# A nanobody against a Microbacterium alpha/beta hydrolase fold protein

The target, an alpha/beta hydrolase fold-5 domain-containing protein from Microbacterium, had this sequence: MRACQLSSDADGLVLFASYCASDISGSRLPVLSISGSEDGLSTPQKVADARGMLPADAVLVEIPGASHASFGAYGPQAGDGVASIPDTDVDAVVTARVGELATTLH

The starting binder was a nanobody, numbered here sequentially along its chain: QVQLVESGGGLVQPGGSLRLSCAASRSVSSFYYVGWYRQAPGKERESVASHLRSGSTYYADSVKGRFTISRDNAKNTVYLQMNSLKPEDTAVYYCTTDAPYGRQNSWGQGTQVTVSS

Backbone model:
């Protein structure tokens, strides 16, 4: 869970395996949320429950088979799900989608 | 703006087989992934199988060895072959994709699979 307080200088927000605790639905900044179907910490339900905290035009992607650990280098955590997709495939989707966001920041 | 239409669901006895189809309105080879999710009454939706653009396939532990995802690029169709079906597989099955520049995953309307004697 993130507080999601935006600075006035931010060009956009990318959320990996996380969700906002604060309401930024009025923000005009681009938001990309990438999460995992097997995330036991930032579960699909928690991400869905927090969707209203994001601008209506936020881009939300849930990667099938990814766990919370799939988005970080810190290894398995207690309470997390078990990934059914290798980290390299998660990284490929993340890299592609972040690249798309970057091309739209003008 | 990807349209997905699932078919092939139905009632089947335990141990039986079904083949689900998902017809896409755009080339399936361009999607970052295509996948099958399922949702049983009163339960959260869960990932069942996925087919990455790289060609890799991945399965939930509960279906490994019984379910096979595949695609037919010429027909723009993704399949889920479901063998050795169990009552626990009873759910609405949804096809989903992540397409380049998509605002969110695209989802079909779902097809019901019921495994019961």
């Amino acid at each position: 869970m993130r507080a999601c307080q935006l600075s006035s200088d931010a060009d956009g927000l990318v959320l990996f395996a996380s969700y906002c605790a604060s309401d930024i639905s009025g923000s005009r900044l681009p938001v990309l949320s990438i999460s995992g179907s097997e995330d036991g910490l930032s579960t699909p339900q928690k991400v869905a429950d927090a969707r209203g905290m994001l601008p209506a035009d936020a881009v939300l992607v849930e990667i099938p088979g990814a766990s919370h650990a799939s988005f970080g280098a810190y290894g398995p955590q207690a309470g997390d799900g078990v990934a059914s997709i290798p980290d390299t495939d998660v990284d490929a989707v993340v890299t592609a989608r972040v690249g798309e966001l970057a091309t739209t920041l003008h | 703006q990807v349209q997905l239409v699932e078919s092939g669901g139905g009632l089947v006895q335990p141990g039986g087989s079904l083949r689900l189809s998902c017809a896409a309105s755009r080339s399936v080879s361009s999607f970052y992934y295509v996948g099958w999710y399922r949702q049983a009454p009163g339960k959260e939706r869960e990932s069942v199988a996925s087919h990455l653009r790289s060609g890799s396939t991945y399965y939930a532990d509960s279906v490994k060895g019984r379910f096979t995802i595949s695609r037919d690029n010429a027909k723009n169709t993704v399949y889920l072959q479901m063998n050795s079906l169990k009552p626990e597989d009873t759910a609405v099955y949804y096809c989903t994709t992540d397409a380049p520049y998509g605002r969110q995953n695209s989802w079909g309307q779902g097809t019901q699979v019921t495994v019961s004697s």

The site spanned a target strand from Val59 to Ile63, the loop residue Pro64, a loop from Ser84 to Pro86, and a helical face bearing Asp89, Val93, Arg97 and Glu100. Every structure and binding effect described here came from computational modelling, with nothing measured. Each trial was compared with the working design, the best up to that point.

## CDR3 along the helix and strand

The first trial, Tyr101→Asn in the binder's CDR3, left predicted affinity about the same and was not kept. Like tyrosine, asparagine lay against target Glu100 and hydrogen-bonded to it through the backbone, suggesting that the ring was dispensable. Elsewhere, binder Ser54 and Ser56 gained hydrogen bonds to target Asp89.

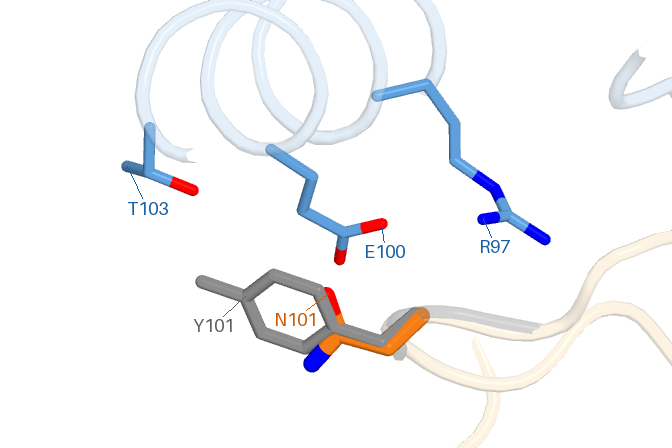
Tyr101→Asn near target Arg97, Glu100 and Thr103, with the old side chain gray, the new one orange and target residues blue. In every panel, a dashed line is a polar contact in that particular model; only those that persist from model to model count as bonds in the text.

With Asn105→Leu, further along CDR3, predicted affinity fell sharply. Asparagine had hydrogen-bonded to the backbone of target Glu62, which a leucine side chain cannot do. That loss may have been responsible, but the variant could not be placed reliably on the target.

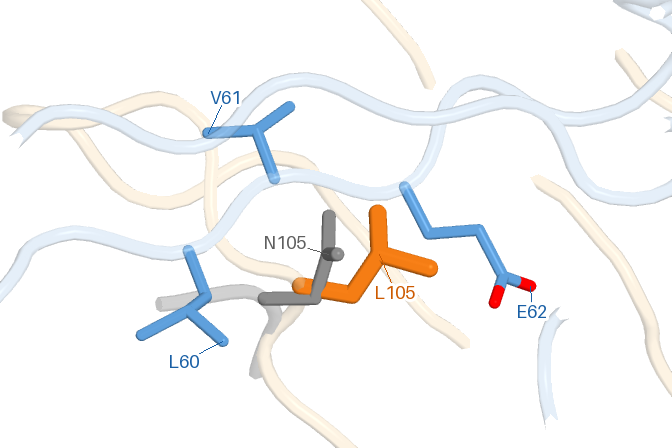
Asn105→Leu laid onto the earlier design's pose, beside target Leu60, Val61 and Glu62.

## CDR2 at the target loops

Tyr58→Ile in CDR2 was predicted to bind far better and became the working design. Tyrosine had touched target Ser84, Ile85, Pro86 and Asp89, hydrogen-bonding to the last. Isoleucine kept Ser84 and Ile85 and reached Pro64, so a compact, branched hydrocarbon seemed to suit this largely nonpolar patch.

Binder Ser54 and Ser56 took over the bonding to Asp89, and the backbone of binder Ala99 bonded to target Arg97. The serine bonds had also appeared in the first trial, so they were unlikely to explain the gain alone.

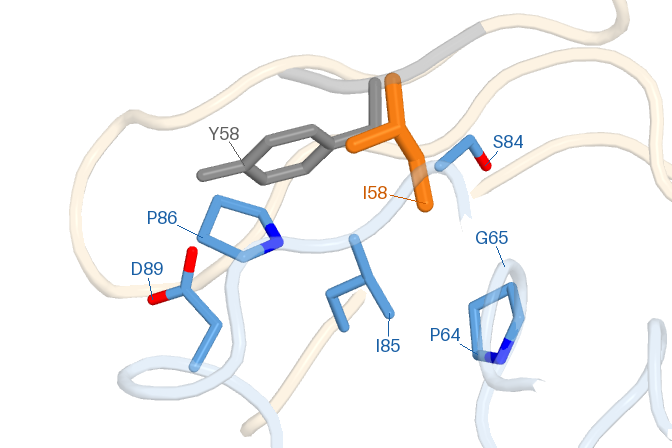
Tyr58→Ile among target Pro64, Ser84, Ile85, Pro86 and Asp89.

## The CDR3 backbone and the CDR2 face

Arg103→Asn in CDR3 made no appreciable difference to predicted binding. The arginine's contact with target Asp57 disappeared, while the backbone-to-backbone hydrogen bond with target Leu60 survived. The long, charged side chain apparently contributed little.

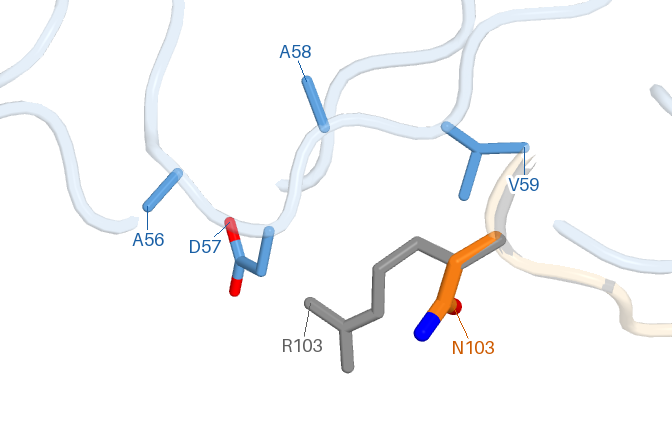
Arg103→Asn near target Asp57, Ala58 and Val59.

The pair Leu52→Lys/Tyr101→Arg, in CDR2 and CDR3, was computed to be strongly unfavorable. Leucine had rested against target Ile85 and Asp89, and tyrosine against Glu100. Positive charges near those acids might look complementary, yet the variant had no dependable modelled position. Lysine may have been ill suited beside Ile85, although the two mutations could not be judged separately.

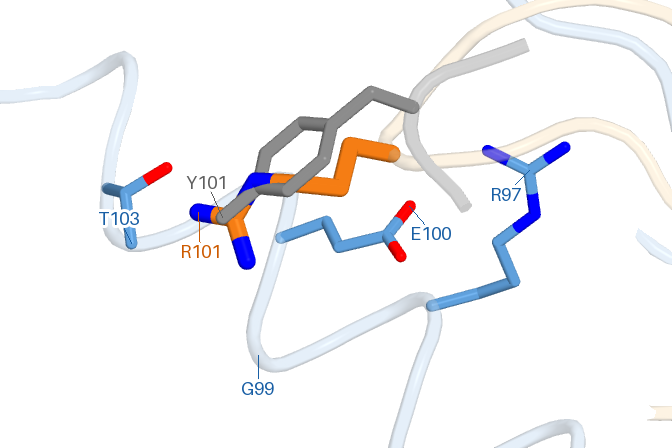
Tyr101→Arg laid onto the earlier design's pose, near target Arg97, Glu100 and Thr103.

Leu52→Phe alone left predicted affinity essentially level and was set aside. The ring preserved leucine's contacts with target Ile85 and Asp89 and extended to Pro64. There was evidently room for a larger hydrophobic group, without a clear reward.

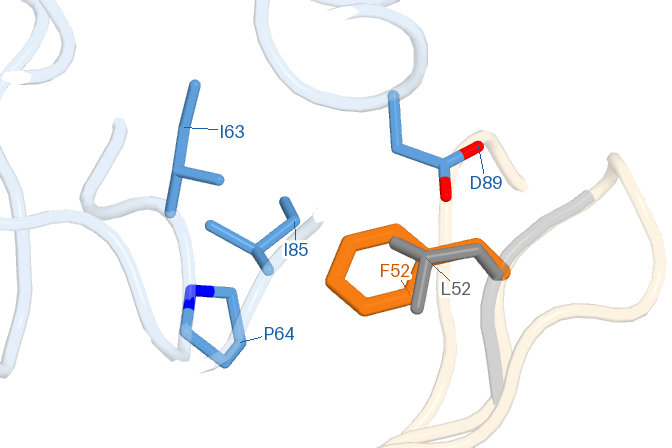
Leu52→Phe beside target Ile63, Pro64, Ile85 and Asp89.

For Arg103→Thr, the predicted effect was negligible. As with asparagine, the contact with target Asp57 went and the main-chain bond to Leu60 stayed, again implying that the position worked through its backbone.

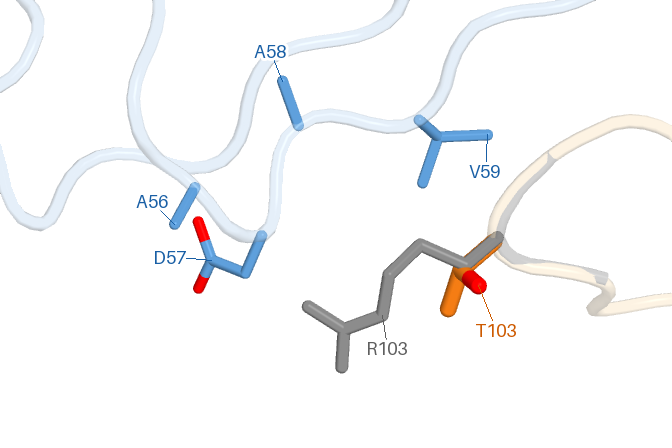
Arg103→Thr near target Asp57, Ala58 and Val59.

Tyr101→Gly was predicted to bind about as well as the working design. Removing the side chain ended its packing against target Glu100 but spared the backbone hydrogen bond.

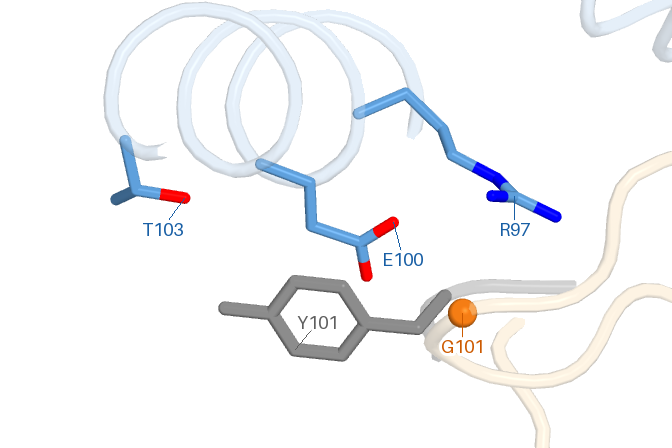
Tyr101→Gly near target Arg97, Glu100 and Thr103.

Tyr101→Leu was predicted to diminish binding. Leucine retained both the backbone bond and the contact with target Glu100, so the contacts did not explain the decline.

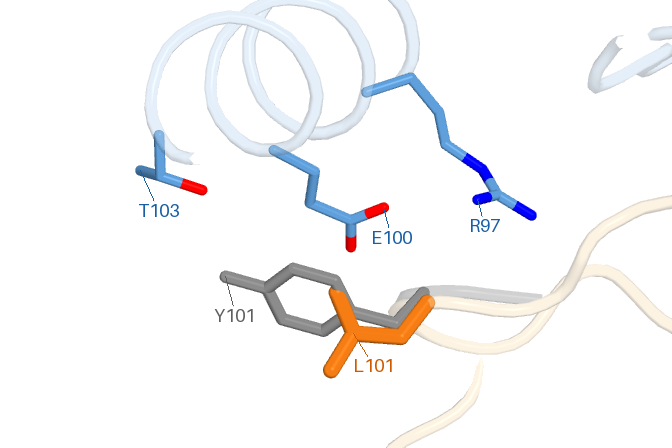
Tyr101→Leu near target Arg97, Glu100 and Thr103.

## Polar contacts with Asp89 and Arg97

Predicted affinity fell with Ser54→Lys/Ala99→Gln, in CDR2 and CDR3. Lysine gave up the serine's hydrogen bond to target Asp89 and found no stable partner, despite its opposite charge. Glutamine kept the alanine's backbone bond to target Arg97. The lost serine bond was a plausible cause, though neither mutation was tested alone.

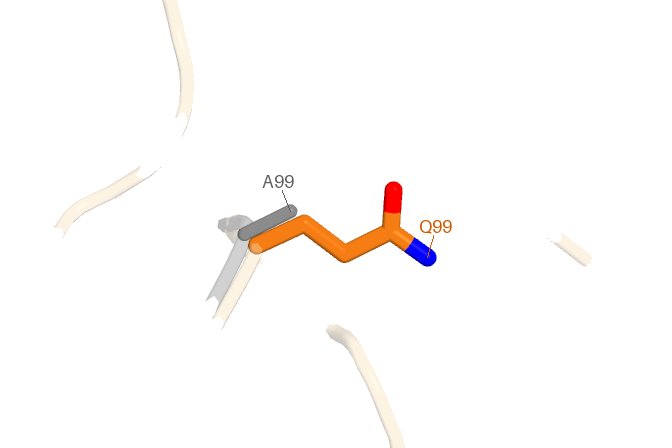
Ala99→Gln, with no target residue close enough to be drawn.

With Leu52→Phe/Gly102→Glu, again in CDR2 and CDR3, predicted affinity rose, and the variant became the working design. Phenylalanine once more added target Pro64 to its contacts, while glutamate kept the glycine's backbone bond to target Arg97. Binder Tyr33 lost touch with target Val93, as did binder Ile58 with target Ser84.

Since Phe52 alone had been neutral, the gain seemed to depend on Glu102, by itself or in combination. No salt bridge to Arg97 appeared, but replacing a flexible glycine may have steadied the loop.

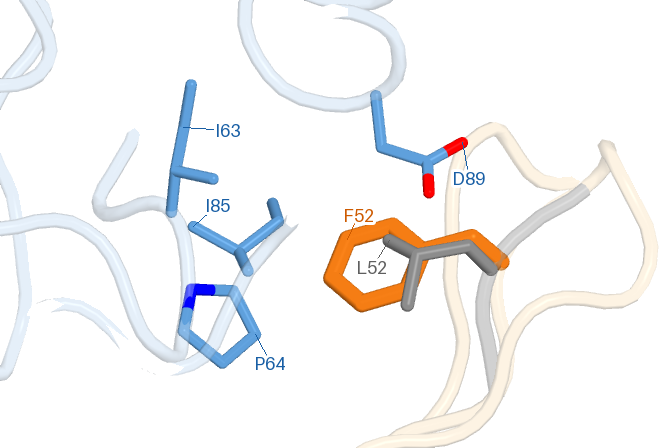
Leu52→Phe beside target Ile63, Pro64, Ile85 and Asp89.

Glu102→Thr had little predicted effect and was not adopted. Threonine maintained the backbone bond to target Arg97 and added a side-chain hydrogen bond to it. Negative charge therefore appeared unnecessary here, consistent with a benefit from simply replacing glycine.

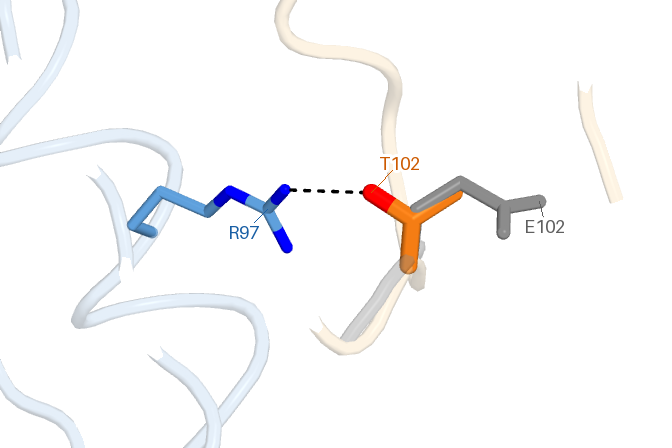
Glu102→Thr beside target Arg97.

Asp98→Gln in CDR3 was predicted to bind worse. Aspartate had lain against target Val61 and formed a salt bridge with Arg97. Glutamine kept the Val61 contact but offered Arg97 only a neutral hydrogen bond. Binder Asn105 also lost its bond to the target Glu62 backbone, and binder Tyr33 its contact with target Ile63.

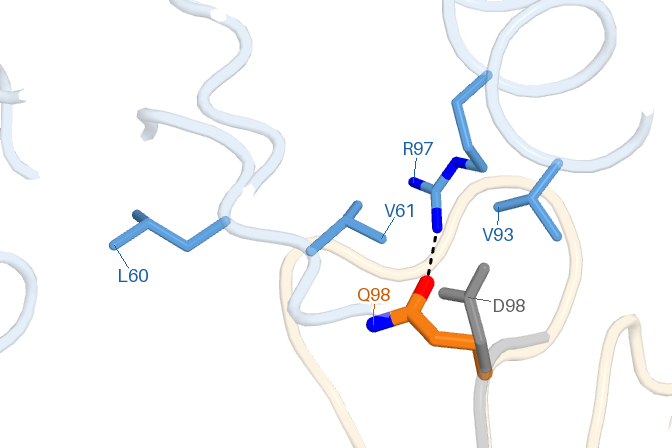
Asp98→Gln among target Leu60, Val61, Val93 and Arg97.

The predicted effect of Asp98→Phe was strongly negative. The ring touched target Val61 and Arg97 but could form neither salt bridge nor hydrogen bond. The same Asn105 and Tyr33 interactions vanished, along with the packing of binder Tyr37 against target Glu62. Together, these trials suggested that a short acid both held Arg97 and let its neighbors sit closely along the target strand.

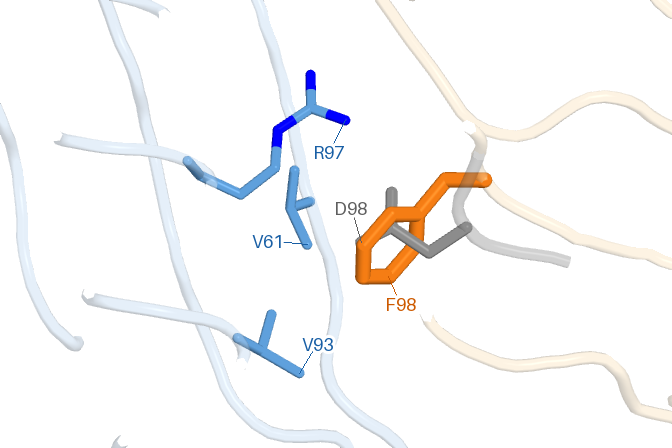
Asp98→Phe among target Val61, Val93 and Arg97.

## Around Pro64 and the helical face

Tyr33→Phe/Tyr101→Asp, in CDR1 and CDR3, left predicted binding roughly unchanged. Phenylalanine lacked the tyrosine's hydrogen bond to the target Glu62 backbone, but kept Ile63 and Pro64 and added Val61 and Val93. Aspartate preserved the backbone bond to target Glu100 while bringing like charges together. Either both mutations were tolerated or their effects offset each other.

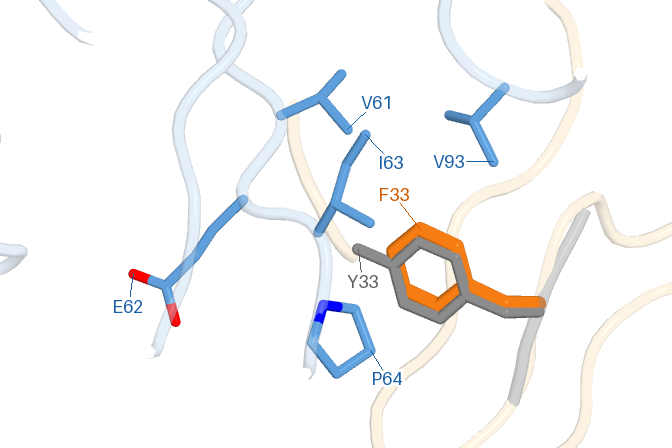
Tyr33→Phe among target Val61, Glu62, Ile63, Pro64 and Val93.

Ser54→Thr in CDR2 was computed to be neutral. Threonine also carries a hydroxyl, and the hydrogen bond to target Asp89 persisted. A new contact between binder Phe52 and target Val93 brought no evident advantage.

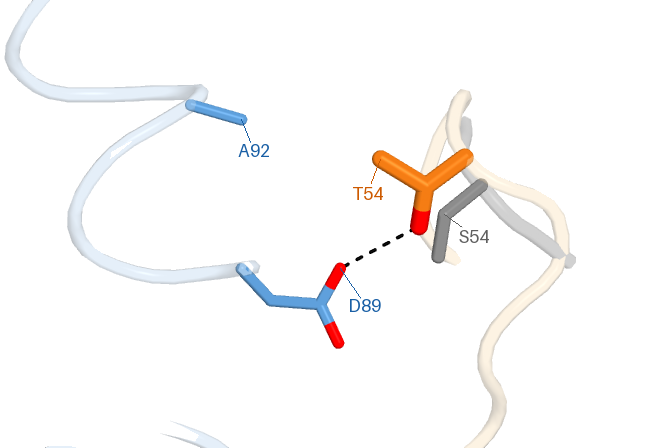
Ser54→Thr near target Asp89 and Ala92.

Tyr101→Leu, tried again on the newer working design, this time left predicted affinity about the same. The backbone bond and contact with target Glu100 were again preserved. The earlier penalty was thus probably not a general property of leucine at this position.

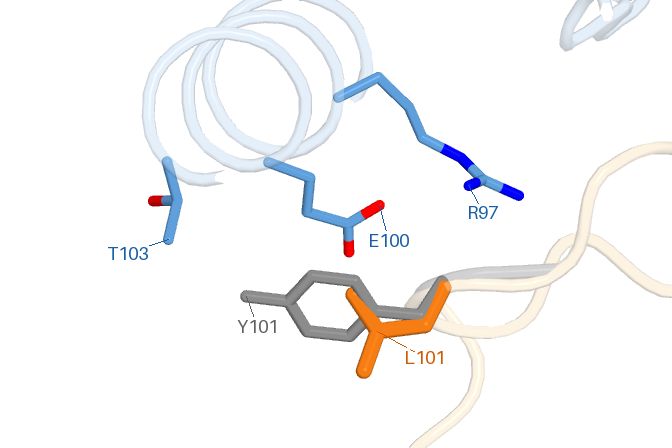
Tyr101→Leu near target Arg97, Glu100 and Thr103.

Ser50→Leu in CDR2 was predicted to diminish binding greatly. Both residues touched target Pro64, but with leucine present, binder Phe52 lost its own contact with that proline. Framework residue Tyr37 of the binder also lost its hydrogen bond and packing with target Glu62. The larger side chain probably crowded a close-fitting spot and displaced its neighbors.

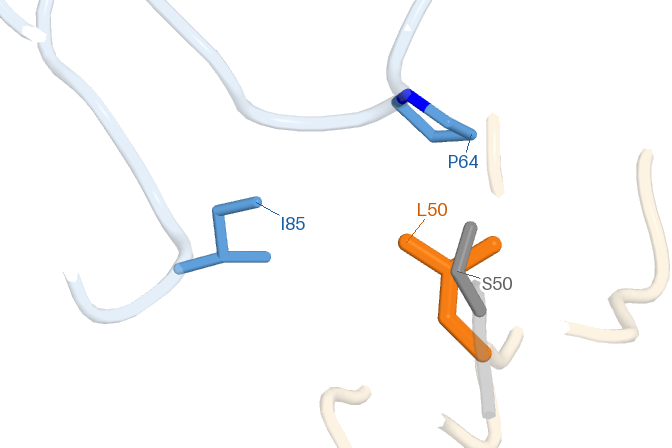
Ser50→Leu beside target Pro64 and Ile85.

Tyr33→Trp in CDR1 was predicted to boost binding and was carried forward. Tryptophan gave up the tyrosine's bond to the target Glu62 backbone and its contact with Ile63, retaining only Pro64, while binder Asn105 gained contact with target Val61. Aromatic rings often stack well against proline, and the broad indole may have done so here, but the contacts alone did not account for the gain.

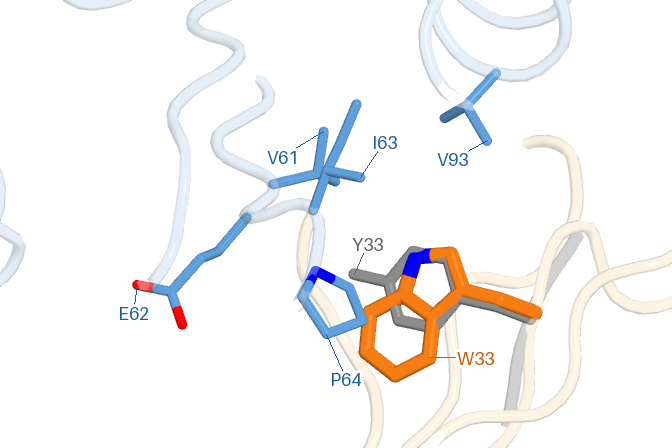
Tyr33→Trp among target Val61, Glu62, Ile63, Pro64 and Val93.

## The whole interface

The best design combined Tyr33→Trp/Leu52→Phe/Tyr58→Ile/Gly102→Glu. It had a confidently modelled interface and was predicted to bind far better than the starting nanobody.

Its sequence was: QVQLVESGGGLVQPGGSLRLSCAASRSVSSFYWVGWYRQAPGKERESVASHFRSGSTIYADSVKGRFTISRDNAKNTVYLQMNSLKPEDTAVYYCTTDAPYERQNSWGQGTQVTVSS

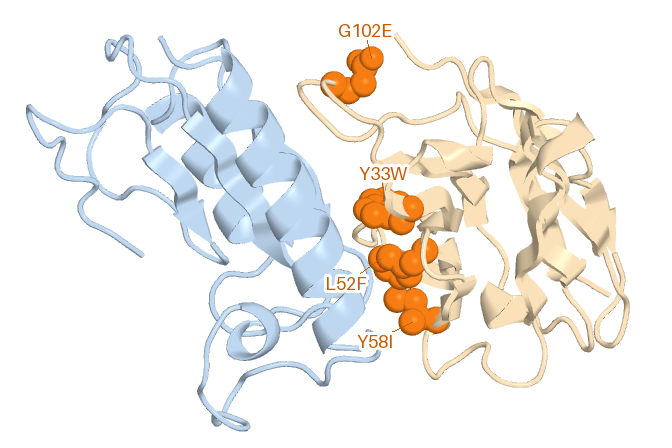
The final complex, with the target pale blue, the binder pale orange and side chains that differ from the start shown as orange spheres.

The predictions favored a close, largely nonpolar fit around target Pro64 and Ile85. On the binder, this meant tryptophan at 33, isoleucine at 58, a hydrophobic residue such as phenylalanine at 52, and a small residue at 50, where leucine was costly.

Around that patch, they favored specific polar partners: binder Asp98 for target Arg97, binder Asn105 and Tyr37 for target Glu62, and small hydroxyl side chains at binder positions 54 and 56 for target Asp89. Binder Tyr32 lay against target Ala96, Arg97 and Glu100, though it, Tyr37 and Ser56 were never varied. Binder positions 101 to 103 seemed to act mainly through their backbone and accepted varied side chains, with glutamate or threonine apparently preferable to glycine at 102.

The predictions argued against removing the binder's charge at 98, placing leucine at 105 or adding bulk at 50. They also gave no support to adding long, positive side chains merely because target acids lay nearby, although those were tested only in paired mutations.